A tyrosine on a loop of the target, a bacterial YdhG-like domain-containing protein, marks this binding site, which also spans neighbouring strands, loops and a helix. The binder is an 88-residue minibinder. None of these designs has been made or assayed, so all structures and binding effects are predictions.

Target: MSLTTVDQYLETCPQERLPILNQVRQTIKEALPDAEECIKYGIPTYYQQQNLVHFSNAKTHLGFYPTPEGIIHFAKQFSPYKTSKGAVQFPFNQEIPYDLIREVSLWRLTEVKKGL

Starting binder: MSAEEARRELERLINRLQNEPLSLEERKEIFSEAYDAAEALVEGGKHDVIAEYRDELLDVAEPEPDDDEELIVEKINVSSIVQKYGRQ

Modelled complex:
Amino acid sequence: MSLTTVDQYLETCPQERLPILNQVRQTIKEALPDAEECIKYGIPTYYQQQNLVHFSNAKTHLGFYPTPEGIIHFAKQFSPYKTSKGAVQFPFNQEIPYDLIREVSLWRLTEVKKGL
Amino acid sequence: MSAEEARRELERLINRLQNEPLSLEERKEIFSEAYDAAEALVEGGKHDVIAEYRDELLDVAEPEPDDDEELIVEKINVSSIVQKYGRQ
């Protein structure tokens, strides 16, 4: 069965992980009320004119993918976390920074709207 | 890197992705290089070159079953710059 919805993606995740993943999902949906929630690259994706953000359930961390521009723009706020060119890792053994996720998600939409 | 160099690099990298038997690690490196070339074109004001290769870049960036998390990130990065600057 191919994954086509975020509900289906979450069904594949361990039950004990669901409270965190549902809170991440809701945080992003609240920040991006008009974005399409879908699956791209096998992971939850939020699309409005462009892909805005993605997240993933990795073994020990939440993967968050705000684009390379997002990693650069929020470099100070991401400094406690492991980052790469287009991804940041939020370890599950620490508190997930929901307010930061909200802020980054809103910023992505603002940037996409500027480029129209 | 000049815009002309970046155009040739993108074409070369796309050709490699389409035609060569590449390892997972080689693919990660190539997508990272493709992003850097696209970024150089953006910095040089050459969005039309990105638009020219839009369909080819999005096609090679399609996810595959053996992609690991790192390769997925690299494909997402390339797709993001193409989506932002590769429109006609």

The binder's fourth helix provides most of the starting interface, while its second helix reaches target Pro68 and Lys85. Each candidate carries replacements in the binder and is compared with the template, the best design so far.

Q: What does Y53K+K75R do to the starting design?

A: Predicted affinity increases, and this candidate becomes the template. Binder Lys75 only grazes target Tyr41, whereas Arg75 rests against it, plausibly because a flat, positive guanidinium group suits an aromatic ring. Binder position 53 has no lasting contact either way, though its contribution cannot be separated.

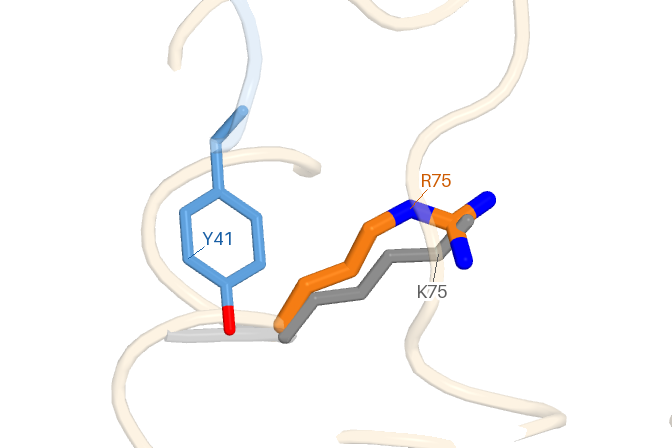
K75R beside target Tyr41, with the old side chain gray, the new one orange and target residues blue. Here and below, any dashes link polar atoms that lie close in one sampled model; only those that persist from model to model count as bonds in the text.

Q: How does Q83E fare?

A: Predicted affinity is essentially unchanged, so the template stays. Like glutamine, the similarly shaped glutamate in the fourth helix lies against target Gln50 and hydrogen-bonds to the backbone of target Asn51.

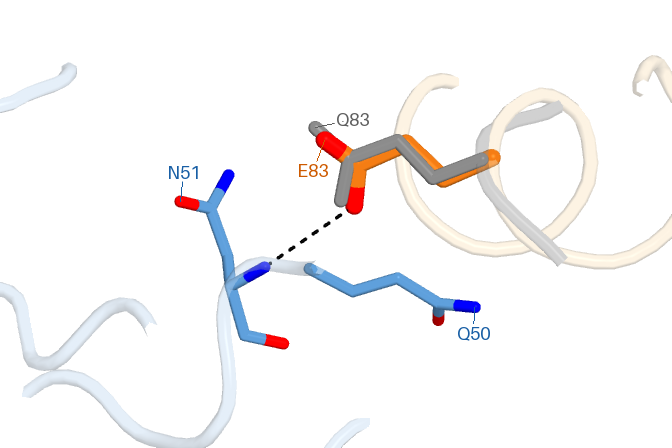
Q83E with target Gln50 and Asn51.

Q: What follows from P63A+E69Q+K84R?

A: Predicted affinity decreases. Binder Gln69 keeps the hydrogen bond to target Tyr65 but loses the one to His61, a possible cause. In the binder's third helix, Ala63 gives up target Tyr41 as Glu62 takes it up. Binder Arg84 preserves the salt bridge to the target's own Glu69.

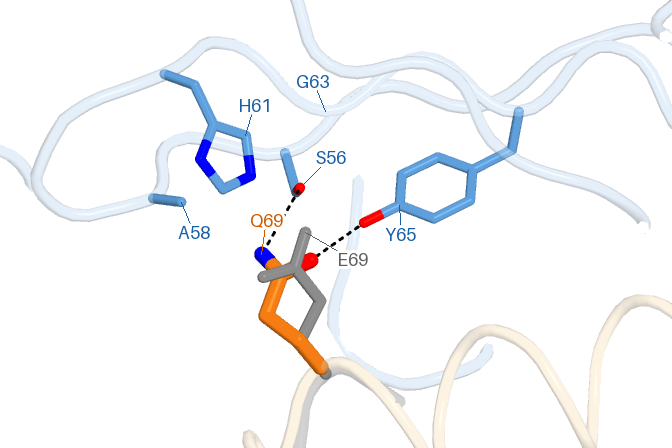
E69Q among target Ser56, His61 and Tyr65.

Q: And Y35W+R75Q?

A: There is a large decrease in predicted affinity. Binder Trp35 meets target Pro68 and Lys85 as tyrosine does, but neighbouring Asp36 loses its salt bridge to that lysine. Binder Gln75, shorter than arginine and uncharged, hardly reaches target Tyr41. Either replacement could be responsible.

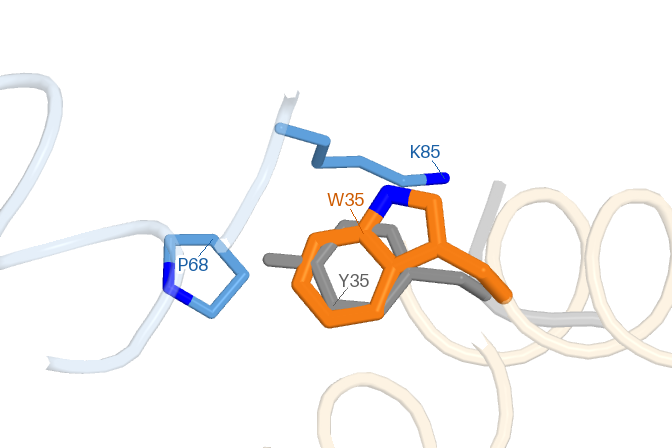
Y35W next to target Pro68 and Lys85.

Q: What is the effect of S79D?

A: Predicted affinity holds about level. Binder Asp79 retains serine's hydrogen bond to target Tyr41 and also leans on that residue, which is not enough to displace the template.

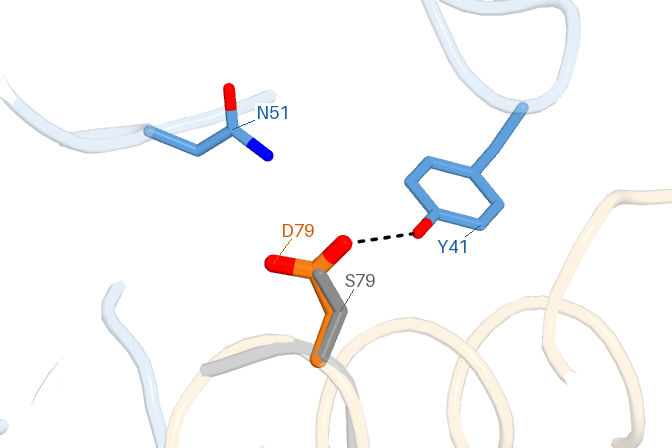
S79D with target Tyr41 and Asn51.

Q: What happens with P63A+S79D+Q83E?

A: Predicted affinity increases, and all three replacements enter the template. Binder Asp79 now hydrogen-bonds to both target Tyr41 and Asn51, while Glu83 stays against Gln50 but releases the Asn51 backbone. Binder Glu62 again meets target Tyr41 as Ala63 leaves it. S79D and Q83E are each neutral alone, so the gain may come from P63A or from the combination.

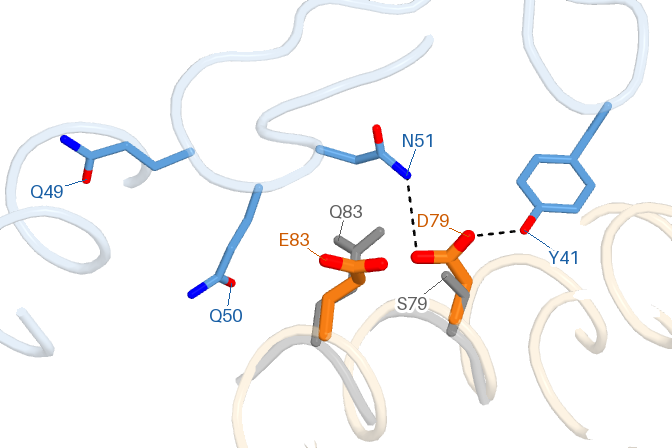
S79D and Q83E near target Tyr41, Gln50 and Asn51.

Q: What does V73A do?

A: It increases predicted affinity and is carried forward. Binder Val73 touches target Tyr65, Gly86 and Ala87, whereas Ala73 touches only Tyr65. The lost contacts do not explain a gain, but a small, helix-favoring residue may let the fourth helix settle more comfortably.

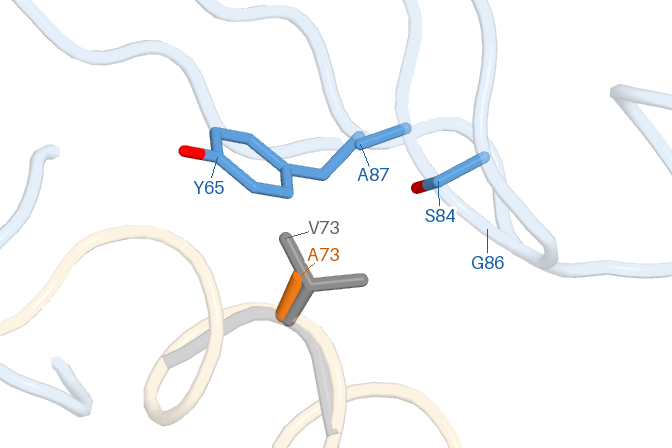
V73A facing target Tyr65, Gly86 and Ala87.

Q: How does A61L+I76A+D79S compare?

A: Predicted affinity decreases sharply. Binder Ile76 nestles among target Tyr41, His54 and Tyr65, and alanine is too short to fill that aromatic patch, the likeliest cause. Binder Ser79 keeps aspartate's hydrogen bonds, and position 61 remains marginal, although binder Glu62 leaves target Tyr41.

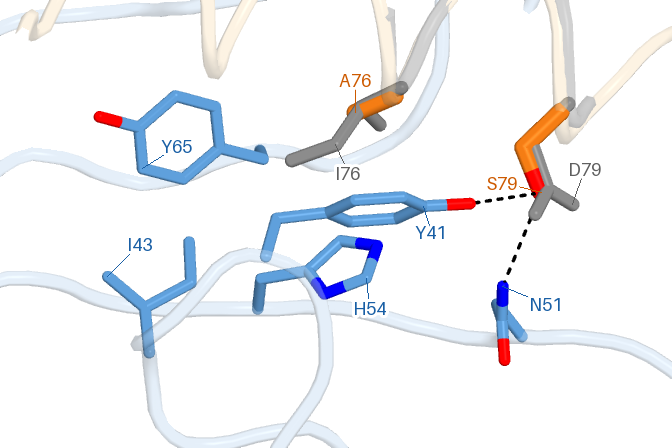
D79S and I76A with target Tyr41, Asn51, His54 and Tyr65.

Q: What comes of A73V+E74Q+R75D?

A: Predicted affinity decreases greatly, and the binder cannot be placed reliably, so its new contacts are unknown. The candidate restores the less favorable valine opposite target Tyr65 and puts an acid in place of the arginine beside target Tyr41. Both may hurt. Binder Glu74 only skims target Lys85 in the template.

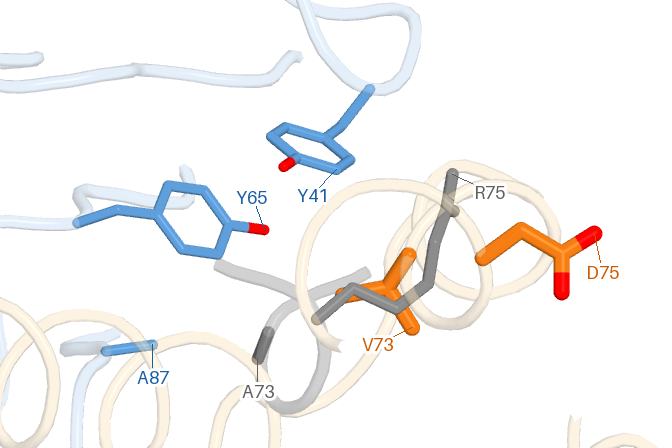
A73V and R75D laid onto the earlier design's pose, near target Tyr41, Tyr65 and Ala87.

Q: What about D36V+D79N+E83Y?

A: The result is a decrease in predicted affinity. Binder Val36 cannot form aspartate's salt bridge to target Lys85. Binder Asn79 keeps its hydrogen bonds but no longer leans on target Tyr41, and Tyr83 still meets target Gln50. Binder Asp66, a loop residue, also loses its hold on target Tyr41 and Gly42, so several losses may add up.

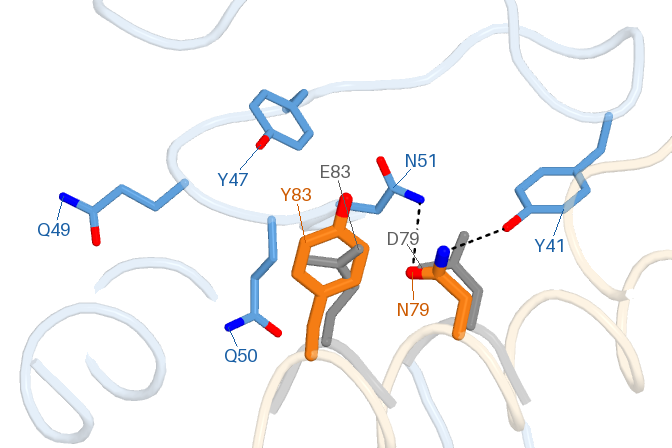
D79N and E83Y with target Tyr41, Gln50 and Asn51.

Q: What does E69N change?

A: Predicted affinity decreases steeply. Binder Glu69 lies against target His61 and hydrogen-bonds to it, while the shorter, neutral asparagine merely brushes target Ser56, Ala58 and Tyr65. This lone replacement suggests that the histidine needs glutamate's reach, its charge, or both.

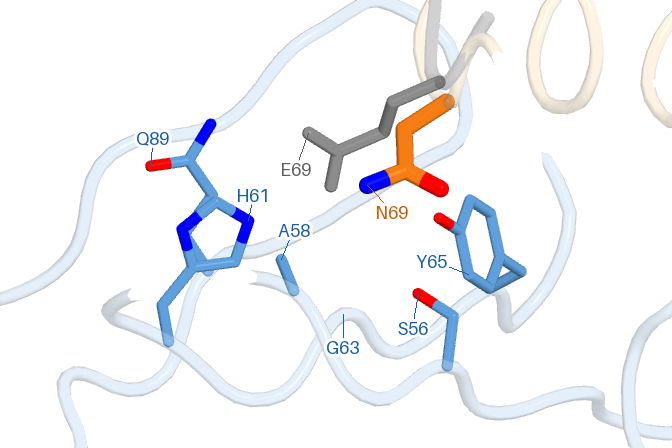
E69N among target Ser56, Ala58, His61 and Tyr65.

Q: Where does D66W+E69P+E83L lead?

A: It leads to a large decrease in predicted affinity. Binder Trp66 abandons target Tyr41 and Gly42, including aspartate's hydrogen bond to the Gly42 backbone, and Pro69 cannot bond to target His61. Binder Leu83 stays against target Gln50, but Asp79 loses its bond to Asn51. The loss at position 69 may alone be enough.

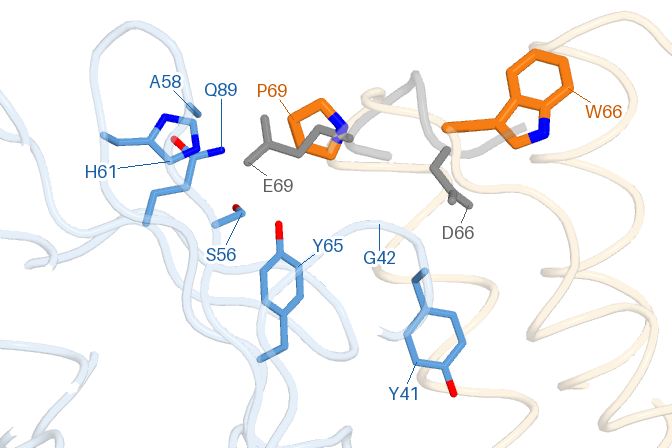
E69P and D66W with target Tyr41, Gly42 and His61.

Q: How does E62K+E69R+I72A perform?

A: Predicted affinity decreases markedly. Binder Arg69, long and positive, meets target Tyr9 instead of His61, and binder Asp66 loses target Gly42, suggesting a shifted pose. Binder Lys62 still touches target Tyr41, and Ala72 rests on target Ile43.

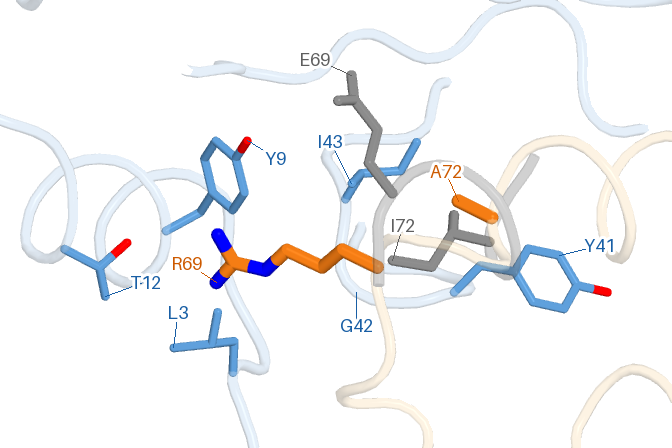
E69R and I72A, with the old binder laid onto the new pose, near target Tyr9, Tyr41 and Ile43.

Q: And E62K alone?

A: Predicted affinity barely moves, and the template stays. Lysine lies against target Tyr41 as glutamate does, though binder Glu83 slips off target Gln50. Charge seems unimportant at position 62, which points to the other replacements in the previous candidate.

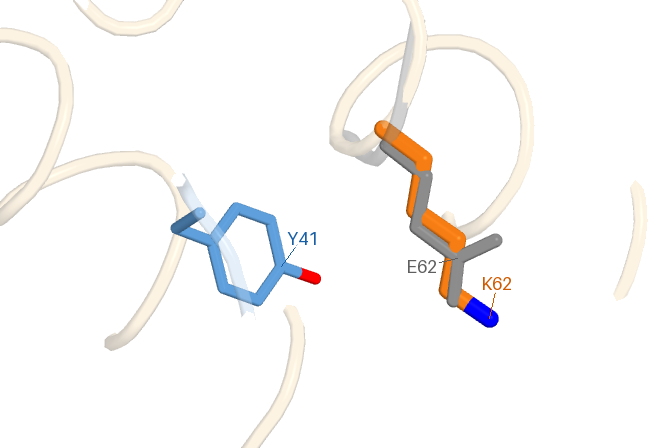
E62K beside target Tyr41.

Q: What results from E62Y+A73M+N77L?

A: Predicted affinity decreases substantially. Binder Met73 reaches past target Tyr65 to Lys85 and Gly86, and Leu77 adds target Lys85 to its Pro68 contact. Yet binder Tyr62 scarcely meets target Tyr41, and Asp66 loses Tyr41 and Gly42. Extra bulk may lever the binder away from that loop.

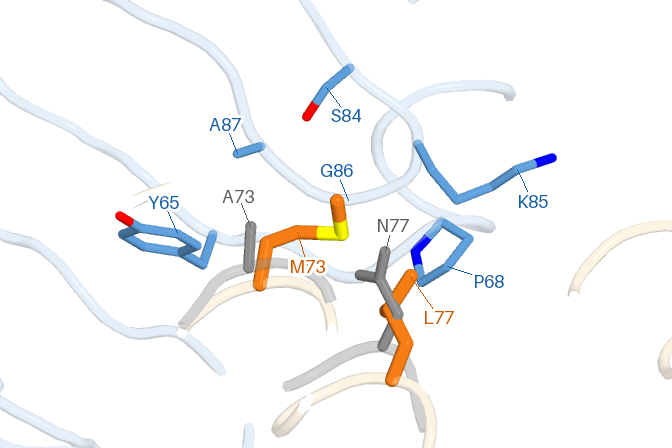
A73M and N77L with target Tyr65, Pro68, Lys85 and Gly86.

Q: What does R75E do?

A: It causes a large decrease in predicted affinity. Glutamate still touches target Tyr41, but binder Glu62 and Asp66 both leave that ring, and Asp66 loses its bond to the target Gly42 backbone. Arginine may both attract the ring and offset the binder's nearby acids, which would also fit the candidates carrying glutamine or aspartate here.

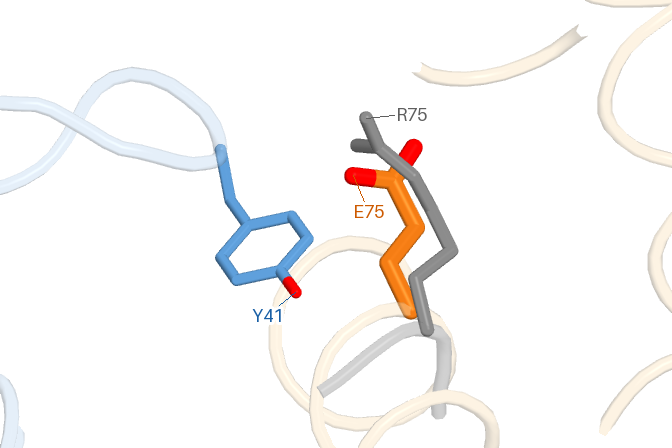
R75E beside target Tyr41.

The best design overall is the template formed at V73A, carrying Y53K+P63A+V73A+K75R+S79D+Q83E. Its predicted affinity is far above the starting binder's, and its interface is modelled with confidence.

Final binder: MSAEEARRELERLINRLQNEPLSLEERKEIFSEAYDAAEALVEGGKHDVIAEKRDELLDVAEAEPDDDEELIAERINVDSIVEKYGRQ

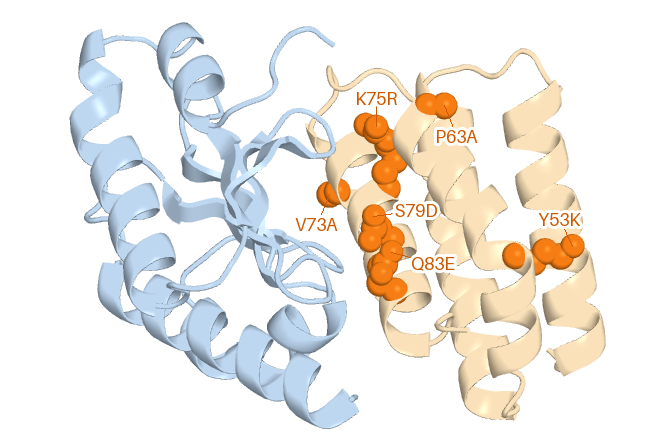
The whole final complex, with the target pale blue, the binder pale orange and side chains that differ from the start as orange spheres.

The predictions favor a binder that surrounds target Tyr41, with arginine at position 75, a hydrophobic isoleucine at 76, a small hydrogen-bonding residue at 79 and an aspartate at 66 that also bonds to the target Gly42 backbone. They favor glutamate at binder position 69 for target His61, and small alanine at 73 opposite target Tyr65. The salt bridges from binder Asp36 to target Lys85 and from binder Lys84 to target Glu69 persist, though neither is tested alone. Binder position 62 accepts either charge, and 83 accepts glutamine or glutamate.

The replacements to avoid are an acid at 75, a departure from glutamate at 69 and, less certainly, a shorter side chain at 76 or added bulk around 73 and 77.